Engineer: What surface does this nanobody cover?

Analyst: A largely helical, hydrophobic face of the DNA sulfur modification protein DndE from Candidatus Thiosymbion oneisti, with a neighbouring loop and the C-terminal tail. All structures and binding outcomes here are computed, not measured.

Engineer: The target is: MKPPVDHIRISSKGKETLIKLKKRTGIAHWNQLCRLALCRSLHLATKPTLPGPLDTAIEIDWKTFAGQYDSIFSALLLIRASRDGVRVDSPEELTSYVRAHLERGISTLNSIKALGDVVVQQVRI

The starting binder is: QVQLQESGGGLVQAGGSLRLSCAASGSTSGILLMTWYRQAPGKQREWVATMLNSGTPYYASSVEGRFTLSRDNAKNTVYLQMNSLKPEDTAVYYCNLMTILSLYWGQGTQVTVSS

Co-folded model of the target and the binder:
Amino acid sequence: MKPPVDHIRISSKGKETLIKLKKRTGIAHWNQLCRLALCRSLHLATKPTLPGPLDTAIEIDWKTFAGQYDSIFSALLLIRASRDGVRVDSPEELTSYVRAHLERGISTLNSIKALGDVVVQQVRI
Amino acid sequence: QVQLQESGGGLVQAGGSLRLSCAASGSTSGILLMTWYRQAPGKQREWVATMLNSGTPYYASSVEGRFTLSRDNAKNTVYLQMNSLKPEDTAVYYCNLMTILSLYWGQGTQVTVSS
């Protein structure tokens, strides 16, 4: 499966949230937190939108972000982009779309106060 | 550590149905998603379907409309209901669990669809 983007990019506001989450949970790596954020956003039925012009404070290449999960995340993002009416043959639209998912997913992580909150929310399987 | 146990495979006629189960046991931290893959002889492993921890399902185009994911949280089990089976669905089906930290595989269950 071809990756939807070459890099993922996180704003300064997103980075601030991830720093707090690292402290609260002890999770050490940006890629792990970004994977959690993506999954939280893919749960939501609505199309994500960017809140406005964004800077980039964290940039991670796709291979590092996805690791062993490359094919799964590529498939989920492309299927969801198609359902949301995003042109999957447009790199510009895909880049904005993936970025919107990550920023939205990160914003949902503000409710997590400790590692126990992550474990409890995910124990259902 | 997480242990995954697939079941429900077997031999079925074309047009028939099977339900696969993937039961998870052990302690988990940060479950993100559970995925079904399949691998036919001489072919590469193919993604089939994924359920996010929230319950949201995603399907490969080759199975959408025919296969359905569901789960029983009390049993820590995800099911793959496979309807309208075709000979090209013949494969070993593998369950995979992705957590924030690690990726776990089941042993696989054989599905054989005869014409």
């Amino acid at each position: 499966m071809k990756p939807p983007v070459d890099h993922i990019r996180i704003s300064s506001k997103g980075k601030e949230t991830l720093i707090k989450l690292k402290k609260r949970t002890g999770i050490a790596h940006w890629n792990q937190l970004c994977r959690l954020a993506l999954c939280r956003s893919l749960h939501l039925a609505t199309k994500p939108t960017l809140p406005g012009p964004l800077d980039t404070a964290i940039e991670i290449d796709w291979k590092t972000f996805a690791g062993q999960y490359d094919s799964i995340f590529s498939a989920l993002l492309l299927i969801r982009a198609s359902r949301d009416g995003v042109r999957v043959d447009s790199p510009e639209e895909l880049t904005s779309y993936v970025r919107a998912h990550l920023e939205r997913g990160i914003s949902t992580l503000n409710s997590i106060k400790a590692l126990g909150d992550v474990v409890v929310q995910q124990v259902r399987i | 550590q997480v242990q995954l146990q697939e079941s429900g495979g077997g031999l079925v006629q074309a047009g028939g149905s099977l339900r696969l189960s993937c039961a998870a046991s052990g302690s988990t931290s940060g479950i993100l998603l559970m995925t079904w893959y399949r691998q036919a002889p001489g072919k590469q492993r193919e993604w089939v379907a994924t359920m996010l921890n929230s319950g949201t399902p995603y399907y490969a185009s080759s199975v959408e409309g025919r296969f359905t994911l569901s789960r029983d949280n009390a049993k820590n089990t995800v099911y793959l209901q496979m309807n309208s089976l075709k000979p090209e669905d013949t494969a070993v089906y593998y369950c995979n669990l992705m957590t924030i930290l690690s990726l776990y595989w089941g042993q696989g269950t054989q599905v054989t669809v005869s014409s």

Numbering runs sequentially along each chain, without an antibody scheme. Does Y58S+L101P make a stronger binder?

Analyst: In CDR2, Y58 hydrogen-bonds to the target's L42 backbone and rests against its L76 and I79; in CDR3, L101 grazes target Q32. The prediction is far weaker, with no reliable pose. Losing the aromatic ring could explain that, as could proline constraining CDR3.

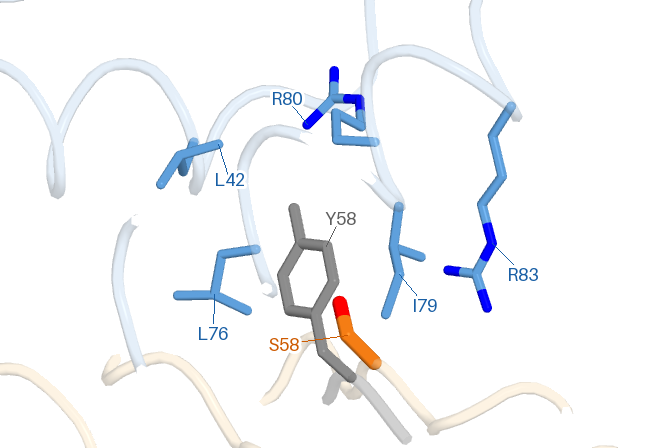
Y58S near target L42, L76 and I79, with the old side chain gray, the new orange and target residues blue. Only one of the repeated predictions is pictured each time, with dashes for its possible hydrogen bonds; the description keeps to bonds found in a majority of the models.

Engineer: Which way does L52G+N53Y+M98L+S102R shift affinity?

Analyst: L52 touches target L42 and H43, N53 target Q122, and M98 target Y69 and F73; S102's backbone bonds to that Y69. Predicted affinity drops. Y53 reaches target H43, Q121 and Q122, but G52 loses steady contact, L98 loses F73 and R102 loses the bond, probably outweighing the gain.

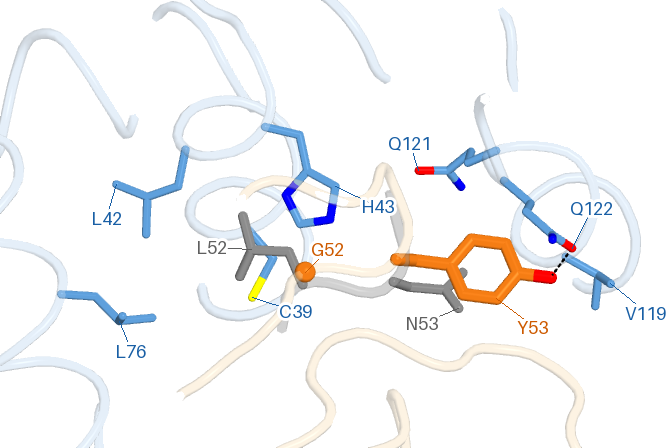
N53Y and L52G near target L42, H43 and Q122.

Engineer: What outcome is expected for L52R+Y58Q?

Analyst: Both original CDR2 residues contact target L42. Binding is likely severely impaired, and no dependable pose emerges. Polar replacements may suit this hydrophobic patch poorly.

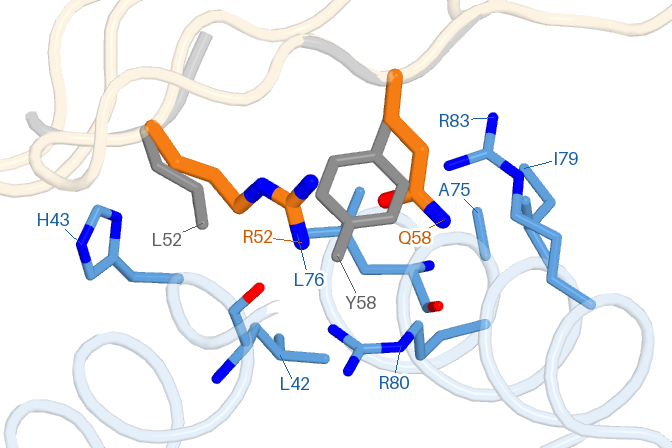
L52R+Y58Q laid onto the earlier pose, near target L42, H43 and L76.

Engineer: Is the binder worse after S29F+L101D?

Analyst: S29, in CDR1, only brushes target V119, as L101 does target Q32. No, it is predicted to bind better, becoming the best design so far. Both new residues still touch lightly, while binder Y58 trades target I79 for packing against L42 and R80. These contacts don't clearly explain the gain.

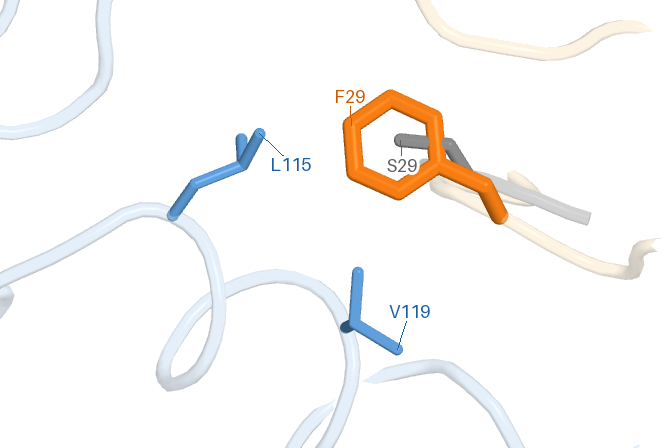
S29F near target L115 and V119.

Engineer: How would adding N53V+S102G change the interaction?

Analyst: N53 now skims target V123, and S102 keeps its backbone bond to target Y69. The modelled interaction weakens greatly. V53 just reaches target V120, G102 has no steady contact, and binder T56 loses its bond to target H43. The lost bonds may matter, but neither mutation is isolated.

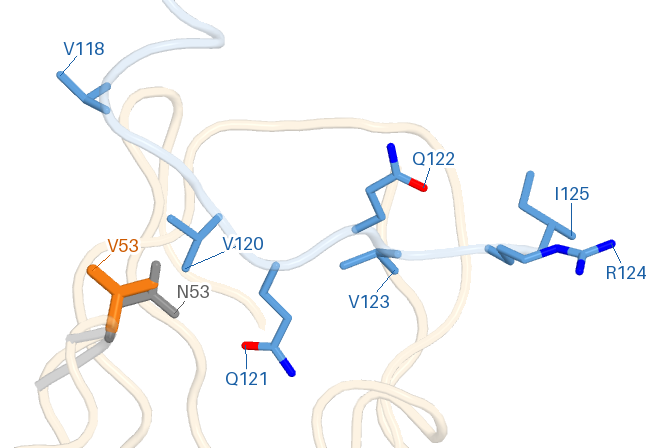
N53V near target V120 and V123.

Engineer: Is I31V+L32F+N53V+P57T stronger than the best design so far?

Analyst: L32 lies against target L36 and C39; I31 and N53 graze target V123, and P57 target R83. Yes, it is predicted stronger, and all four carry forward. F32 additionally covers target H43, V118, V119 and V120, while V53 meets target H43, V120 and V123. Both make backbone hydrogen bonds to H43, T57 makes one to R83, and V31 brushes target Q121. The larger ring plausibly bridges helix and tail, though the credit belongs to the set.

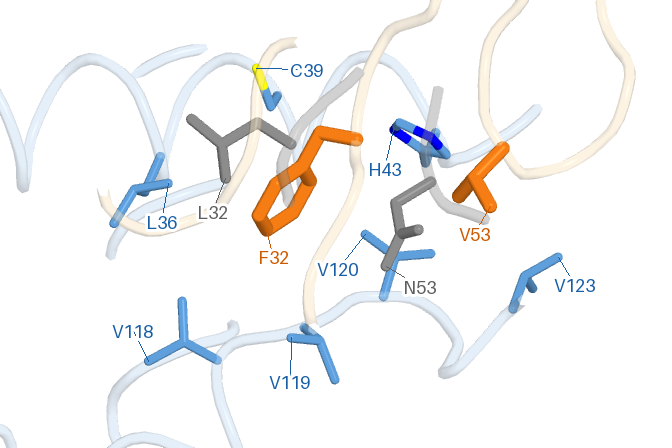
L32F and N53V near target C39, H43 and V120.

Engineer: Does S54E move affinity up or down?

Analyst: S54, in CDR2, lightly touches target H43 and Q121. Computed affinity falls sharply. The binder adopts a different pose, with E54 hydrogen-bonded to target Q32, suggesting that the previous arrangement accommodates a longer, charged side chain poorly.

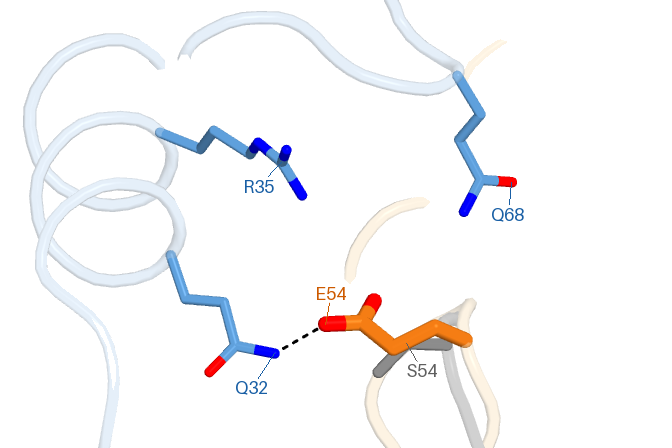
S54E near target Q32, R35 and Q68, with the old binder laid onto the new pose.

Engineer: What should we expect from D101S+S102R?

Analyst: D101 grazes target Q32, and S102 target Y69. Expected binding is comparable, so neither is kept. The replacements also touch only lightly, which may be why the charge change matters little.

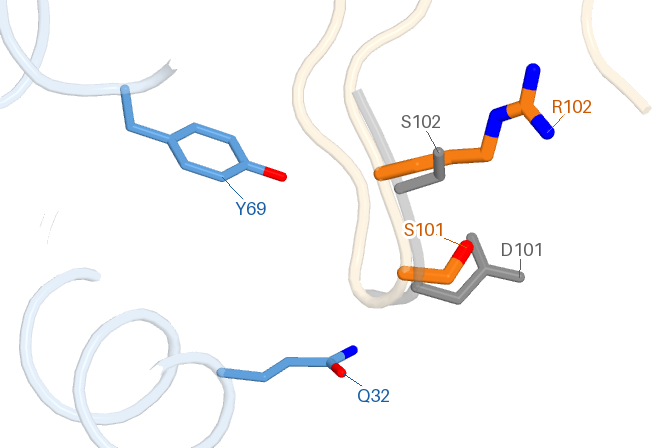
D101S+S102R near target Q32 and Y69.

Engineer: Is binding worse after G30V+T57S?

Analyst: G30 skims target V119, and T57 has its backbone bond to target R83. Yes, it is predicted far worse. V30 presses against V119, but the R83 bond disappears, and binder F32 loses target C39 and its H43 bond. Added bulk may displace CDR1, although T57S could contribute too.

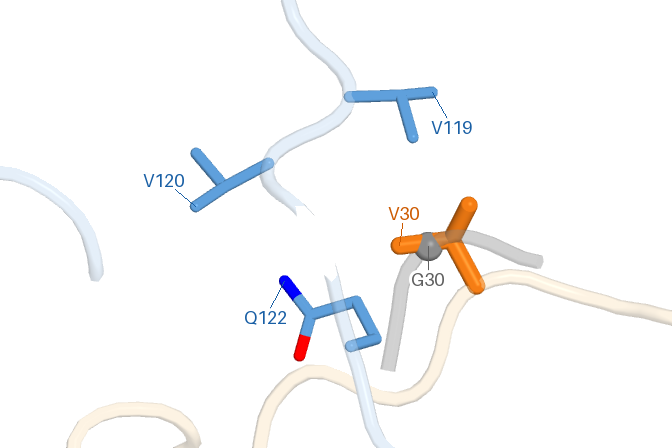
G30V near target V119, V120 and Q122.

Engineer: What would T28F+M34Q do to the interaction?

Analyst: Both CDR1 residues contact the target's terminal I125. The pair would greatly weaken predicted binding. F28 meets target V123 instead, Q34 has no lasting contact, and binder F32 leaves target H43. The seating of the tail is probably disturbed.

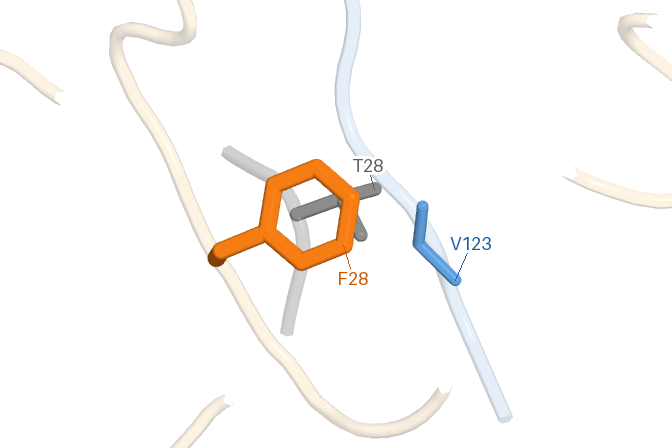
T28F near target V123, with the old binder laid onto the new pose.

Engineer: Does L103S give a stronger binder?

Analyst: L103, in CDR3, leans on target Q68 and Y69. No, it is modelled as far weaker. S103 hydrogen-bonds to Q68, but the packing goes, as does binder F32's bond to target H43. A small polar group apparently cannot replace leucine's nonpolar surface.

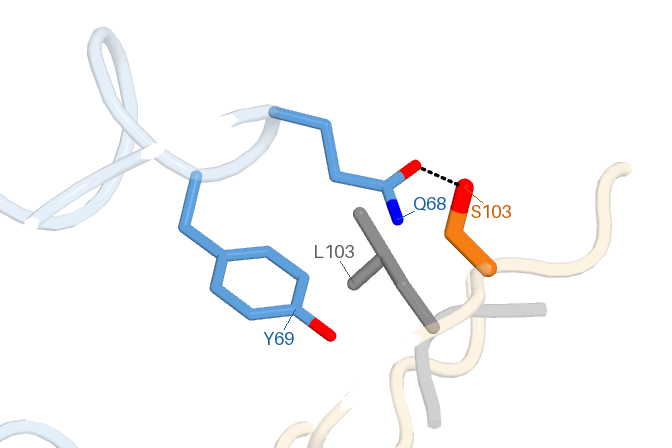
L103S beside target Q68 and Y69.

Engineer: Where does S54L+I100N take affinity?

Analyst: S54 brushes target H43 and Q121, while I100 nestles among target L36, L115 and V118. Predicted affinity drops steeply. L54 gains packing against H43, but N100 leaves its hydrophobic cluster for target Q32. That departure is a plausible cause, though not separable from S54L.

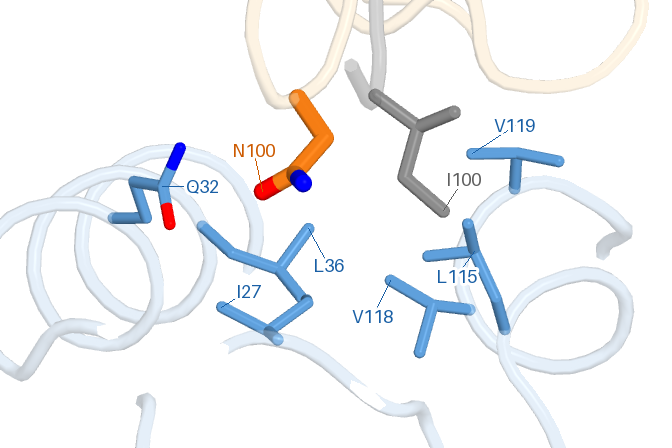
I100N near target Q32, L36, L115 and V118.

Engineer: What is the expected outcome of I100P+L103I?

Analyst: I100 occupies that same cluster, and L103 covers target Q68 and Y69. Binding is likely much impaired. I103 retains both partners, whereas P100 keeps only target L36. Proline may be too short or rigid to fill the site.

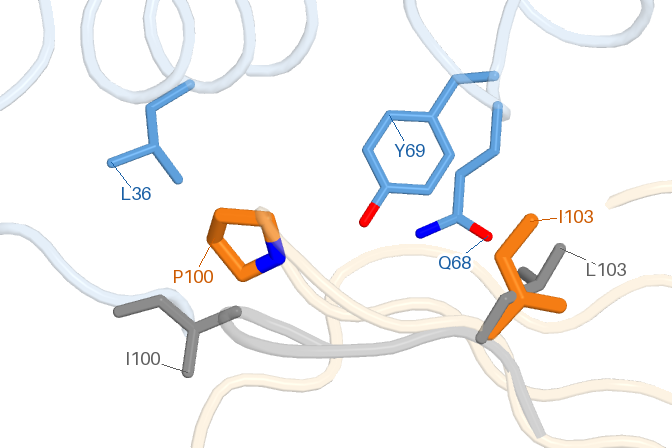
I100P+L103I near target L36, Q68 and Y69, with the old binder laid onto the new pose.

Engineer: Is the binder worse with S102G alone?

Analyst: S102 now only grazes target Y69. No, predicted binding improves, making this the best design so far. G102 touches Y69 just as lightly, and binder A24 loses target I125, so contacts don't explain it. Glycine may relax the loop. It fares badly in the earlier pairing with N53V, where S102 has a backbone bond to lose, so context seems important.

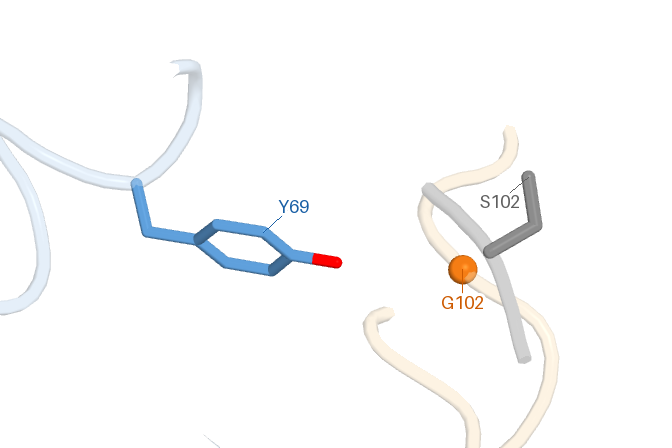
S102G beside target Y69.

Engineer: How would L33Y+Y59I alter the interaction?

Analyst: L33 sits against target C39 and L76, and Y59 skims target I79. Modelled binding weakens greatly. Y33 adds target I72 and I59 remains peripheral, but binder F32 and V53 lose their backbone bonds to target H43. Tyrosine may wedge the surfaces apart.

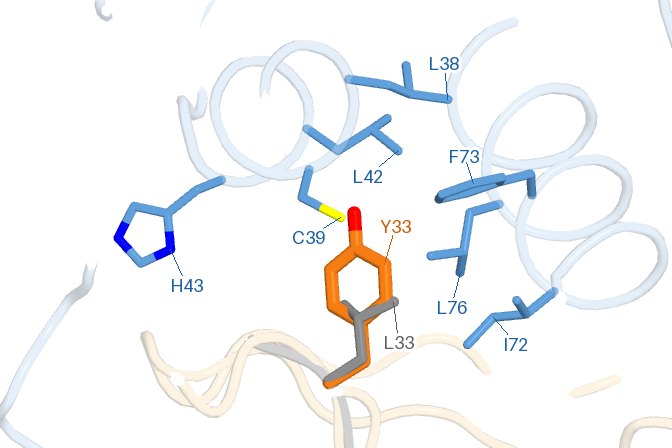
L33Y near target C39, I72 and L76.

Engineer: Is L97F a stronger binder?

Analyst: L97, at the base of CDR3, contacts target I125. No, it is predicted equivalent and isn't kept. F97 touches the same residue, suggesting either hydrophobic side chain serves.

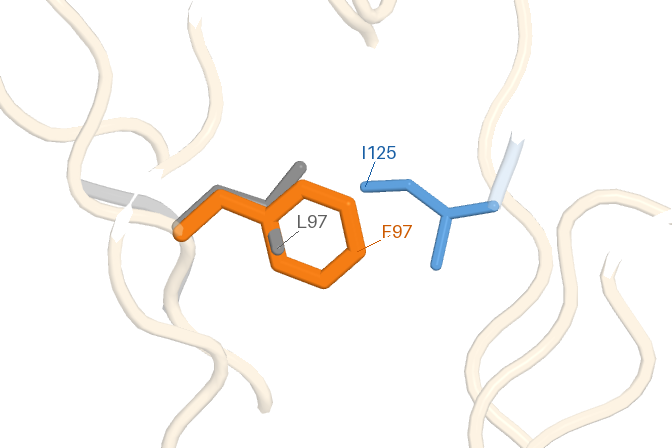
L97F beside target I125.

Engineer: Which design is best overall?

Analyst: The one carrying S29F+I31V+L32F+N53V+P57T+L101D+S102G, predicted to bind far better than the start: QVQLQESGGGLVQAGGSLRLSCAASGSTFGVFLMTWYRQAPGKQREWVATMLVSGTTYYASSVEGRFTLSRDNAKNTVYLQMNSLKPEDTAVYYCNLMTIDGLYWGQGTQVTVSS

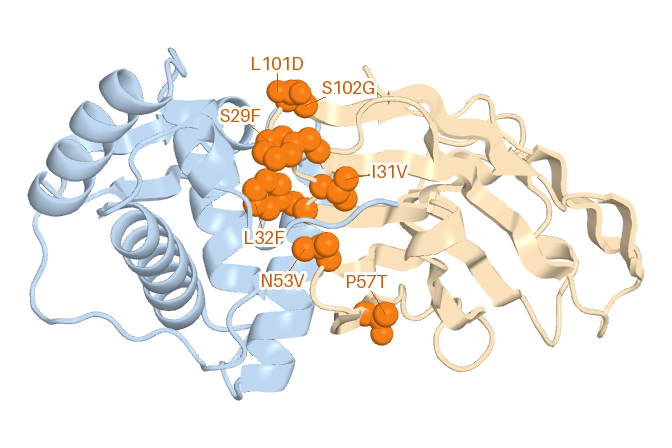
The final complex, with the target pale blue, the binder pale orange and side chains differing from the start as orange spheres.

Engineer: What does this target want from a binder?

Analyst: The predictions favor fitted hydrophobic side chains supported by backbone hydrogen bonds. Binder F32 spans the target's L36, C39 and tail, and joins binder V53 in bonding to target H43, while T57 bonds to target R83. Binder L33, W47 and Y58 cover the helix around target L76, and L52 meets target L42. In CDR3, the favored residues are nonpolar: I100 against target L115 and V118, and M98 and L103 against target Y69. Binder positions 101 and 102 tolerate more variety, with glycine preferred at 102 in this setting.

The predictions disfavor glutamate at binder position 54 and serine at 103. Less certainly, since these come in combinations, they disfavor extra bulk at 28, 30 or 33, polar replacements at 34, 52 or 100, proline at 100, and losing the ring at 58. A new local contact seldom appears to compensate for disturbing the bonds to target H43.